# Designing a minibinder against an Entamoeba methyltransferase domain protein

The surface covered by this binder is a patch of helices, strands and loops on a methyltransferase domain containing protein from Entamoeba. The binder is a helical protein of 68 residues. All structures and effects on binding here are computer predictions, not measurements.

Target sequence: MSYEGEGMSNLFYINDYKIIDKEVHRKNENYMIHIKTLSPDYRNIDDCIGRMLWEGEEILGNFMCNEFVEGKRILEVGAGVGYASFCCKGAKEIVISDYLDDILQLEQDNIELNKDVIPNVQSIKLDWFNVDLLSEKYDYIIGSEIFYTKELVDPLMKTISFLLKKNGKCLIVNNVLRYLNCEKEYYDAIQKYQLKAELIPLSEGNVCCTYNKFIITLN

Starting binder: MKTVRERLEEKFARLKRAGFAAFREANPERAGVDEDDEDDIDDMLRWLVRNEIYPFEELVWLRFFLRQ

Backbone model:
Amino acid sequence: MSYEGEGMSNLFYINDYKIIDKEVHRKNENYMIHIKTLSPDYRNIDDCIGRMLWEGEEILGNFMCNEFVEGKRILEVGAGVGYASFCCKGAKEIVISDYLDDILQLEQDNIELNKDVIPNVQSIKLDWFNVDLLSEKYDYIIGSEIFYTKELVDPLMKTISFLLKKNGKCLIVNNVLRYLNCEKEYYDAIQKYQLKAELIPLSEGNVCCTYNKFIITLN
Amino acid sequence: MKTVRERLEEKFARLKRAGFAAFREANPERAGVDEDDEDDIDDMLRWLVRNEIYPFEELVWLRFFLRQ
């Protein structure tokens, strides 16, 4: 059994997680959070997409630091590690969400890591194709890097239209390259679900890409 | 004036060329790599990540661009 090396190789080949520390700078308070995130490895790049802390998620978190969140219910869709939601200290309720069970476990791990600083965070499984119409609605719906597949745009935008409070605000930060592949579906959904939308180009990020900020409200 | 799409396409085309140039320079036995072959692209990207030539996120977006 030479090197149950399949076992040992799998240990070197399997996903390697790390915990990073981030200082969050809100207007009235600075605090530390701890984010369990997948270490970069090109061999598992598709796994990294949902499990790494991406620049767009950090940009979204920075925007949320400037939002008034006191007394608000916040949902993050496609949250992955959920960093932007942990920037929302002071909210009434924070819900981070994803679909895949191993990403949901990562979200639970991050909730536990930060419970002493932000105790009112929960993780839910959210299937954009099957949203409960009786669900309680949110003052904020937030997300980063959620425009990447044409097929998912309509279900996502429908989910936003159902779960957003009448006076609520949806904030999305997305890499422009991936958004442009979904641009037609995005505008079709805005019209179909009678949404009001503003697209604000951002300066280039530090890594490689230009980002857009999306502000979406109910008509 | 160039559209945002055109600027991104030019940026990633330059990054692809620079990545393969660096890969060939460091790996002369691979001088014959095909810049349009998926396996050769993956080999170049894996080498760039392993050698920390570019930020990891930048290489992920390059991979996305090359697979369109």
């Amino acid at each position: 059994m030479s090197y149950e090396g399949e076992g040992m190789s799998n240990l070197f080949y399997i996903n390697d997680y790390k915990i990073i520390d981030k200082e969050v700078h809100r207007k009235n308070e600075n605090y530390m959070i701890h984010i369990k995130t997948l270490s970069p490895d090109y061999r598992n790049i598709d796994d990294c997409i949902g499990r790494m802390l991406w620049e767009g998620e950090e940009i979204l978190g920075n925007f949320m630091c400037n939002e008034f969140v006191e007394g608000k219910r916040i949902l993050e869709v496609g949250a992955g590690v959920g960093y932007a939601s942990f920037c929302c200290k002071g909210a009434k309720e924070i819900v981070i969400s994803d679909y895949l069970d191993d990403i949901l476990q990562l979200e639970q791990d991050n909730i536990e890591l930060n419970k002493d600083v932000i105790p009112n965070v929960q993780s839910i499984k959210l299937d954009w194709f099957n949203v409960d119409l009786l669900s309680e609605k949110y003052d904020y719906i937030i997300g980063s890097e959620i425009f990447y597949t044409k097929e998912l745009v309509d279900p996502l935008m429908k989910t936003i239209s159902f779960l957003l409070k009448k006076n609520g605000k949806c904030l999305i930060v997305n890499n422009v390259l991936r958004y442009l592949n979904c641009e037609k579906e995005y505008y079709d959904a805005i019209q179909k679900y009678q949404l009001k939308a503003e697209l604000i180009p951002l300066s280039e990020g530090n890594v490689c890409c230009t980002y857009n900020k999306f502000i979406i409200t109910l008509n | 004036m160039k559209t945002v799409r055109e600027r991104l396409e030019e940026k990633f085309a330059r990054l692809k060329r620079a990545g393969f140039a660096a890969f060939r320079e460091a790996n002369p036995e691979r001088a014959g790599v095909d810049e349009d072959d998926e396996d050769d692209i993956d080999d170049m990207l894996r080498w760039l990540v392993r050698n920390e030539i570019y930020p990891f996120e930048e290489l992920v977006w390059l991979r996305f661009f090359l697979r369109q």

Each candidate adds mutations to the reference, the best binder so far, and is compared with it. The starting binder is the first reference and has no reliable placement on the target.

1. The first candidate carries p.Phe56Gln/p.Glu57Gln in helix 3, where neither old residue has dependable contacts. True or false: it is predicted to bind less tightly than the reference? True. It gives up an aromatic ring and a charge, but with its placement still uncertain, no contact explains the decline.

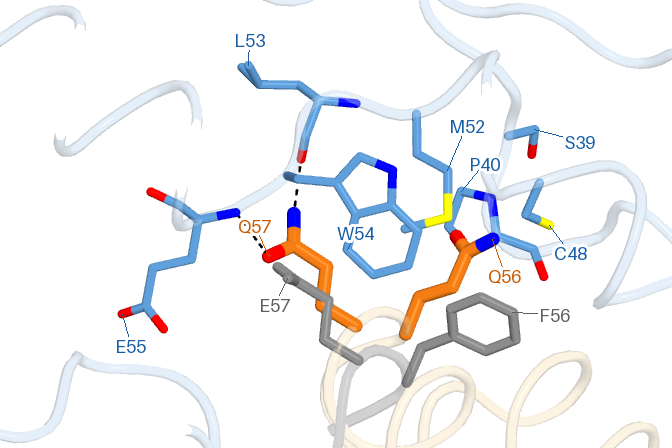
The p.Phe56Gln/p.Glu57Gln mutations, with old side chains in gray, new ones in orange, and target residues including Met52, Trp54 and Glu55 in blue. Each close-up shows one of several predicted models, with close polar atoms joined by dashes; the text counts only contacts that most of the models share.

2. The mutations p.Lys11Arg/p.Phe56Pro/p.Glu58Pro alter helices 1 and 3, again with no established contacts. Is predicted binding weaker or stronger? Weaker. The binder remains unplaced. Prolines may disturb the start of helix 3, though no single mutation can be blamed.

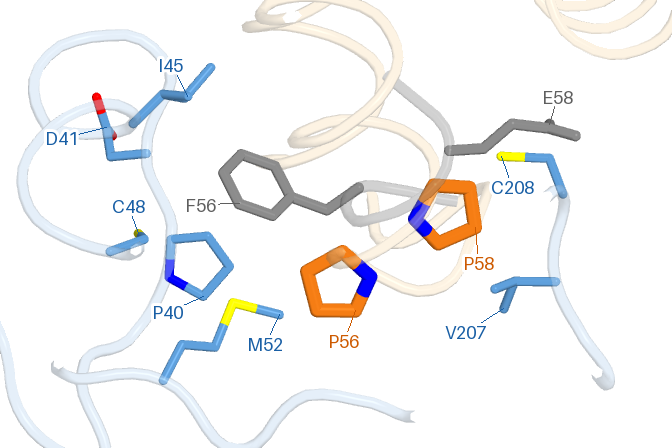
The p.Phe56Pro/p.Glu58Pro mutations, with target residues including Ile45, Met52 and Cys208.

3. In p.Arg5Met/p.Asp42Tyr, charged residues with no known partners in helices 1 and 2 become neutral. Is modelled binding enhanced? No, it is diminished. No trustworthy complex emerges to show why.

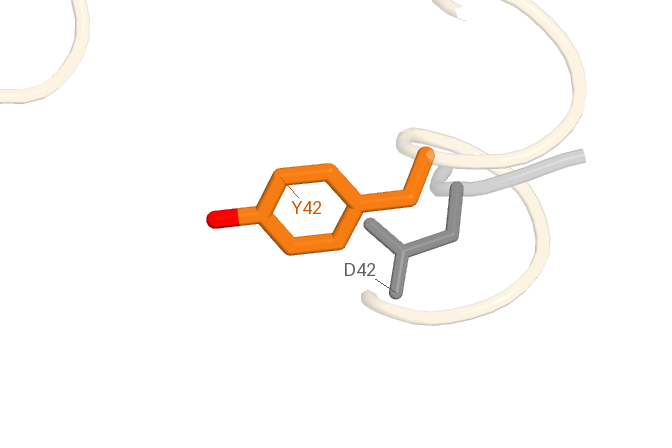
The p.Asp42Tyr mutation, with the old binder laid onto the new pose and no target residue near enough to draw.

4. With p.Leu45Phe, a helix 2 leucine of uncertain contacts becomes aromatic. True or false: this candidate is expected to bind less tightly? False; binding is roughly equal. Its placement is still unresolved, and the starting binder remains the reference.

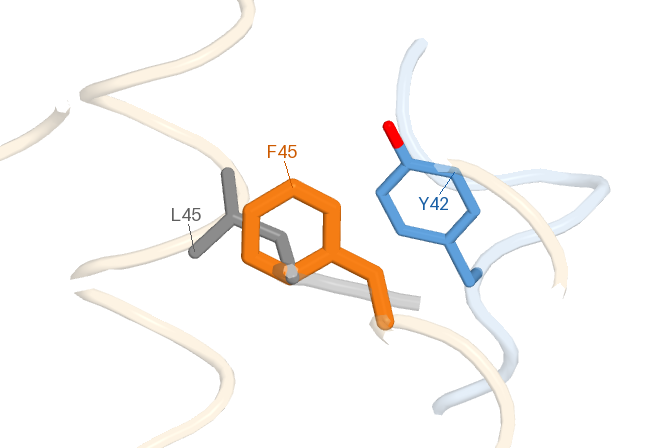
The p.Leu45Phe mutation, with target Tyr42.

5. The pair p.Val49Ile/p.Trp61His changes helices 2 and 3, at residues without settled contacts. Is predicted binding weaker or stronger? Far stronger, and this becomes the reference. The binder now has a credible placement, with Ile49 against target Tyr42 and Ile45, and His61 against target Asn175. Isoleucine may fill a hydrophobic patch while the smaller, more polar ring suits the asparagine, but their contributions cannot be separated.

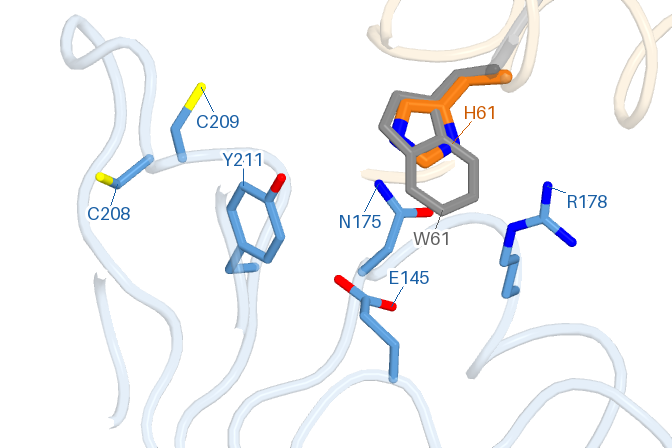
The p.Trp61His mutation, with target residues including Asn175, Arg178 and Tyr211.

6. In p.Leu8Met/p.Phe65Ile, the helix 1 leucine being replaced touches target Val176 and Leu177, and the helix 3 phenylalanine touches the same Leu177. Is computed binding enhanced? No, it is greatly diminished. Met8 trades target Val176 for Cys209 and Thr210. Ile65 keeps its partner, but binder Phe64 loses target Leu177 and Asn181, suggesting a poorer fit around this hydrophobic spot.

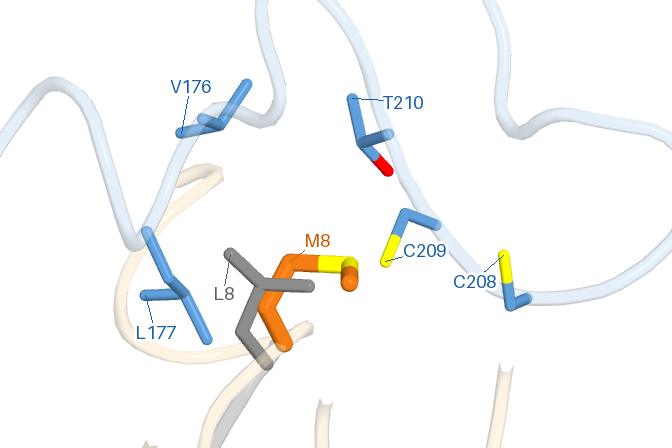
The p.Leu8Met mutation, with target residues including Val176, Leu177 and Thr210.

7. The mutations p.Glu57His/p.His61Ala/p.Phe64Asp all lie in helix 3. Glu57 touches target Met52, Trp54 and Glu55; His61 touches target Asn175; and Phe64 touches target Leu177, Arg178 and Asn181. True or false: predicted binding is less tight? True, by a wide margin. The binder no longer has a reliable placement, plausibly because three interface side chains disappear at once.

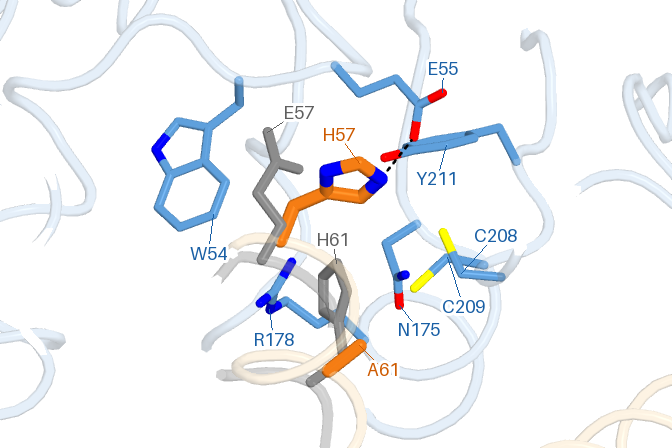
The p.Glu57His/p.His61Ala mutations, with target residues including Trp54, Glu55 and Asn175.

8. Next comes p.Phe12Tyr/p.Asp39Glu/p.Leu45Val. Phe12 in helix 1 rests on target Leu177, while the two helix 2 residues make no consistent contact. Is modelled binding weaker or stronger? Stronger, and all three mutations carry forward. Tyr12 keeps target Leu177. Binder Val45 grazes target Ile45, which binder Val60 now also meets, while binder Arg46 loses a hydrogen bond to the backbone of target Tyr42. Closer packing around target Ile45 may explain the gain, though no mutation is isolated.

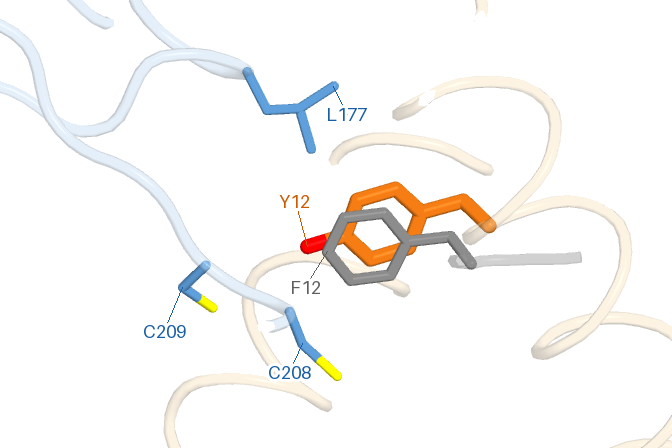
The p.Phe12Tyr mutation, with target Leu177, Cys208 and Cys209.

9. The mutation p.Phe64Leu removes the helix 3 ring lying against target Leu177, Arg178 and Asn181. Is predicted binding enhanced? No, it is diminished. Leucine keeps the first two contacts but misses the third. Binder Arg5 also loses its salt bridge to target Glu183, and binder His61 its hydrogen bond to target Arg178. A broad ring probably seats the binder better.

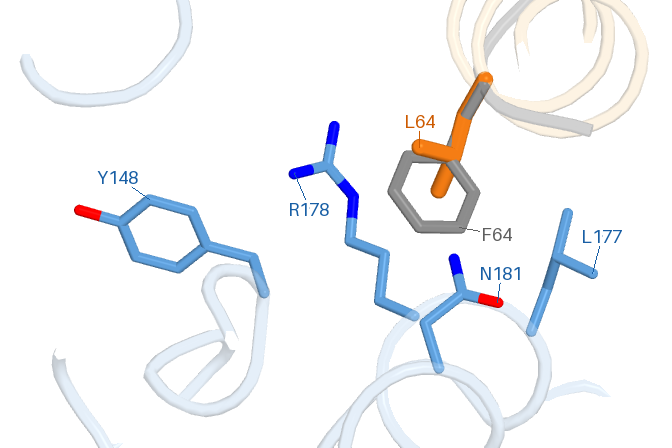
The p.Phe64Leu mutation, with target Tyr148, Leu177, Arg178 and Asn181.

10. The pair p.Arg50Ile/p.Val60Lys replaces a helix 2 arginine touching target Tyr42 and a helix 3 valine touching target Ile45 and Trp54. True or false: this candidate is expected to bind less tightly? True, far less tightly. Its placement becomes uncertain. Putting a charge against hydrophobic residues is a likely cost, although losing the arginine may also matter.

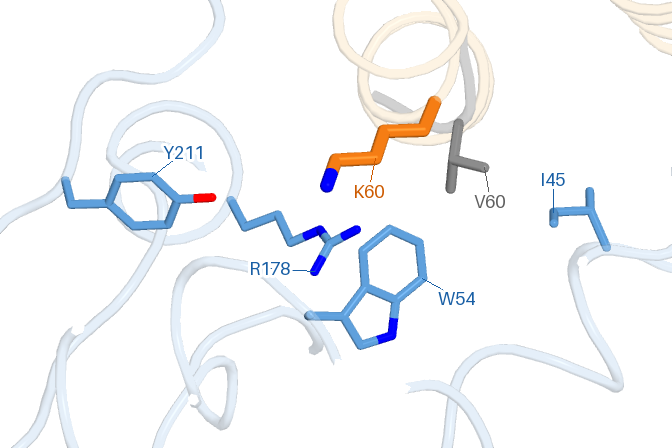
The p.Val60Lys mutation, with target Ile45, Trp54, Arg178 and Tyr211.

11. With p.Lys11Val, helix 1 gives up a lysine that touches target Cys208 and hydrogen-bonds to its backbone. Is computed binding weaker or stronger? Much weaker. Valine still touches that cysteine and binder Tyr12 picks up a bond to its backbone, but binder Arg5 loses its bridge to target Glu183. Lysine's reach and charged tip may help position the helix.

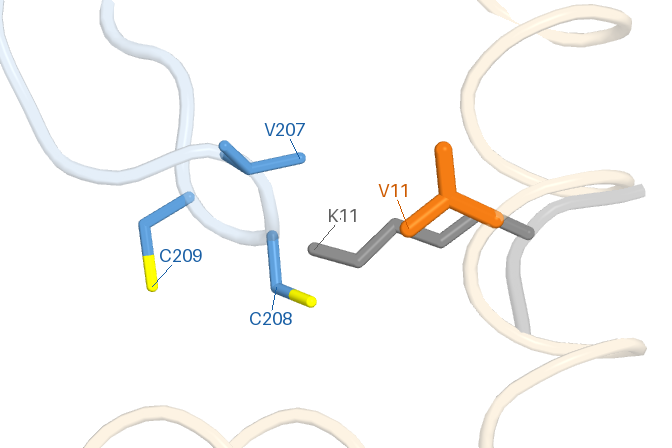
The p.Lys11Val mutation, with target Val207, Cys208 and Cys209.

12. The mutation p.Glu58Gln neutralizes a helix 3 residue resting on target Cys208. Is predicted binding enhanced? Yes, and this becomes the reference. Gln58 keeps that contact, binder Pro55 and Glu57 gain target Val207, and binder Glu57 no longer holds its charge close to target Glu55. A small adjustment seems to add packing and ease repulsion.

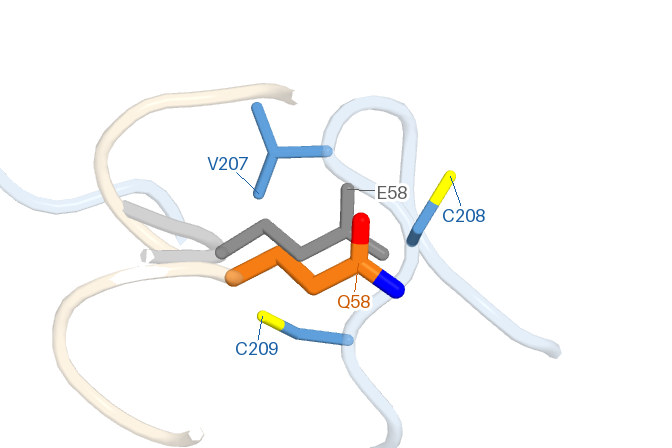
The p.Glu58Gln mutation, with target Val207, Cys208 and Cys209.

13. In p.Pro55Met, methionine replaces the loop proline just before helix 3, which touches target Val207. True or false: modelled binding is less tight? True, and the drop is large. Met55 finds no lasting contact and the binder shifts. Its helix 2 gains contacts with target Pro40 and Ile45, while helix 1 loses contacts with target Val176, Leu180 and Glu183. Proline's rigidity probably helps keep the helices aligned.

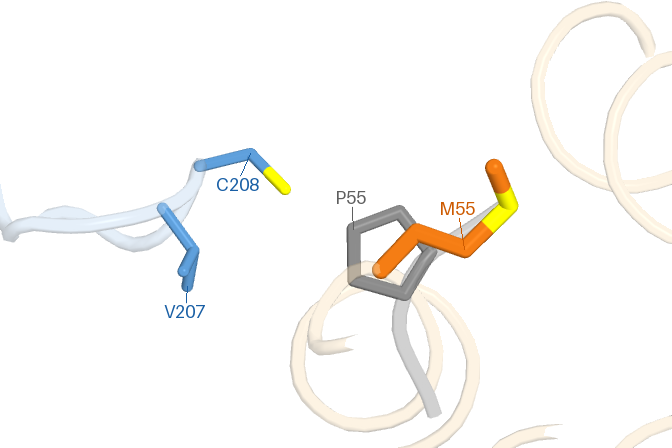
The p.Pro55Met mutation, with target Val207 and Cys208.

14. The mutation p.Arg5Val replaces the helix 1 arginine that lies on target Leu180 and forms a salt bridge with target Glu183. Is predicted binding weaker or stronger? Far weaker. Valine keeps the leucine contact but cannot form the bridge, and binder Glu57 again nears the like charge of target Glu55. Hydrophobic contact alone appears insufficient here.

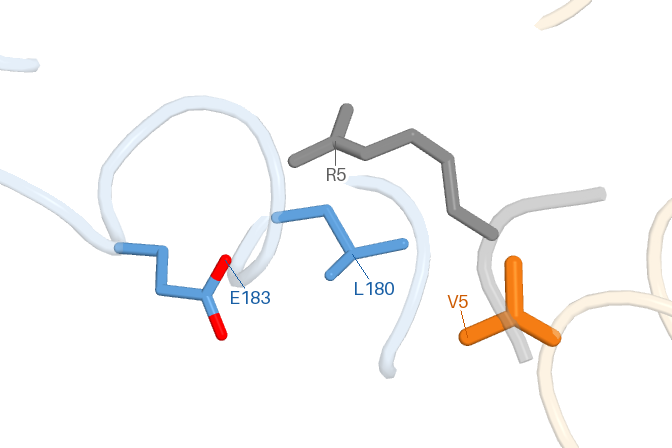
The p.Arg5Val mutation, with target Leu180 and Glu183.

15. The pair p.Gln58Met/p.Phe64Tyr alters helix 3, where Gln58 meets target Cys208 and Phe64 meets target Leu177, Arg178 and Asn181. Is computed binding enhanced? No, it is essentially unaltered, and the reference stays. Met58 keeps the cysteine contact. Tyr64 trades target Leu177 for Tyr148, hydrogen-bonding to that tyrosine's backbone and to target Asn181. Gains and losses may cancel.

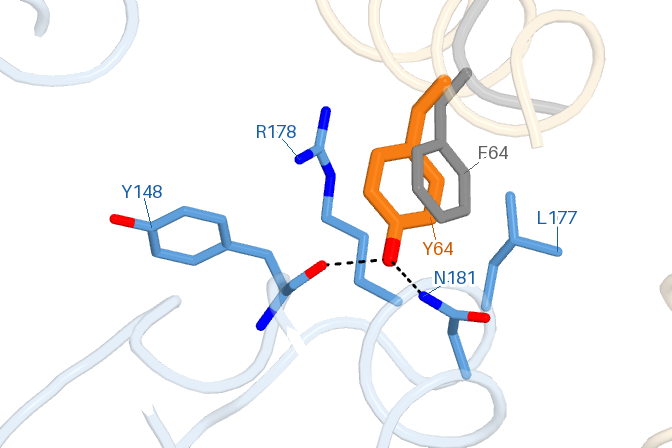
The p.Phe64Tyr mutation, with target Tyr148, Leu177, Arg178 and Asn181.

16. The mutations p.Lys11Thr/p.His61Gln affect helices 1 and 3. Lys11 pairs with target Glu204 and bonds to the backbone of target Cys208, while His61 hydrogen-bonds to target Asn175 and Arg178. True or false: predicted binding is less tight? True. Thr11 touches only target Val207, and Gln61 keeps target Arg178 but not Asn175. The missing polar links probably contribute, though the cost cannot be divided between the mutations.

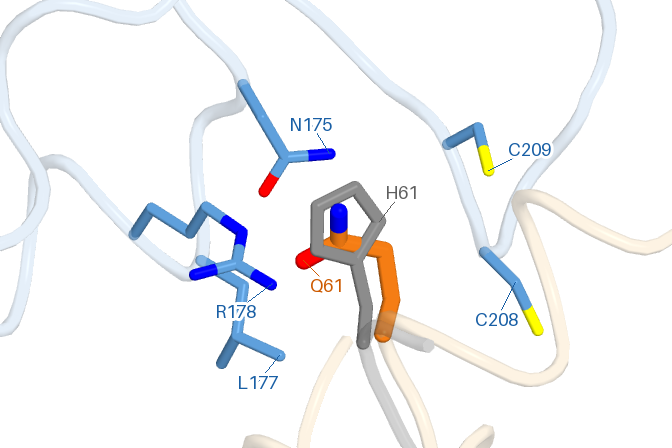
The p.His61Gln mutation, with target residues including Asn175 and Arg178.

The best design overall is candidate 12, which is predicted to bind far better than the start, through a confidently modelled interface. It carries p.Phe12Tyr/p.Asp39Glu/p.Leu45Val/p.Val49Ile/p.Glu58Gln/p.Trp61His.

Final binder: MKTVRERLEEKYARLKRAGFAAFREANPERAGVDEDDEEDIDDMVRWLIRNEIYPFEQLVHLRFFLRQ

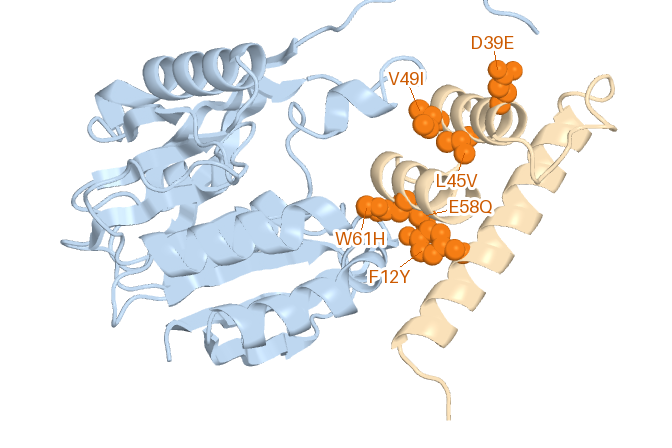
The whole final complex, with the target in pale blue, the binder in pale orange, and side chains that differ from the start as orange spheres.

On this target, the predictions favor hydrophobic cover of two patches. Binder Ile49, Phe56 and Val60 cover the area around target Tyr42, Ile45, Met52 and Trp54. Binder Leu8, Tyr12, Phe64 and Phe65 surround target Val176 and Leu177, with an aromatic ring preferred at binder position 64.

Around these patches, they favor matched polar partners: long, positive Arg5 and Lys11 on the binder for target Glu183 and Glu204, and binder His61 for hydrogen bonds to target Asn175 and Arg178. They also favor a rigid proline at binder position 55 and a neutral side chain at 58. The clearest things to avoid are swapping binder Arg5 or Lys11 for a short hydrophobic residue and loosening the proline loop. Charges at binder positions 60 and 64 also look unfavorable, although that evidence comes only from combined mutations.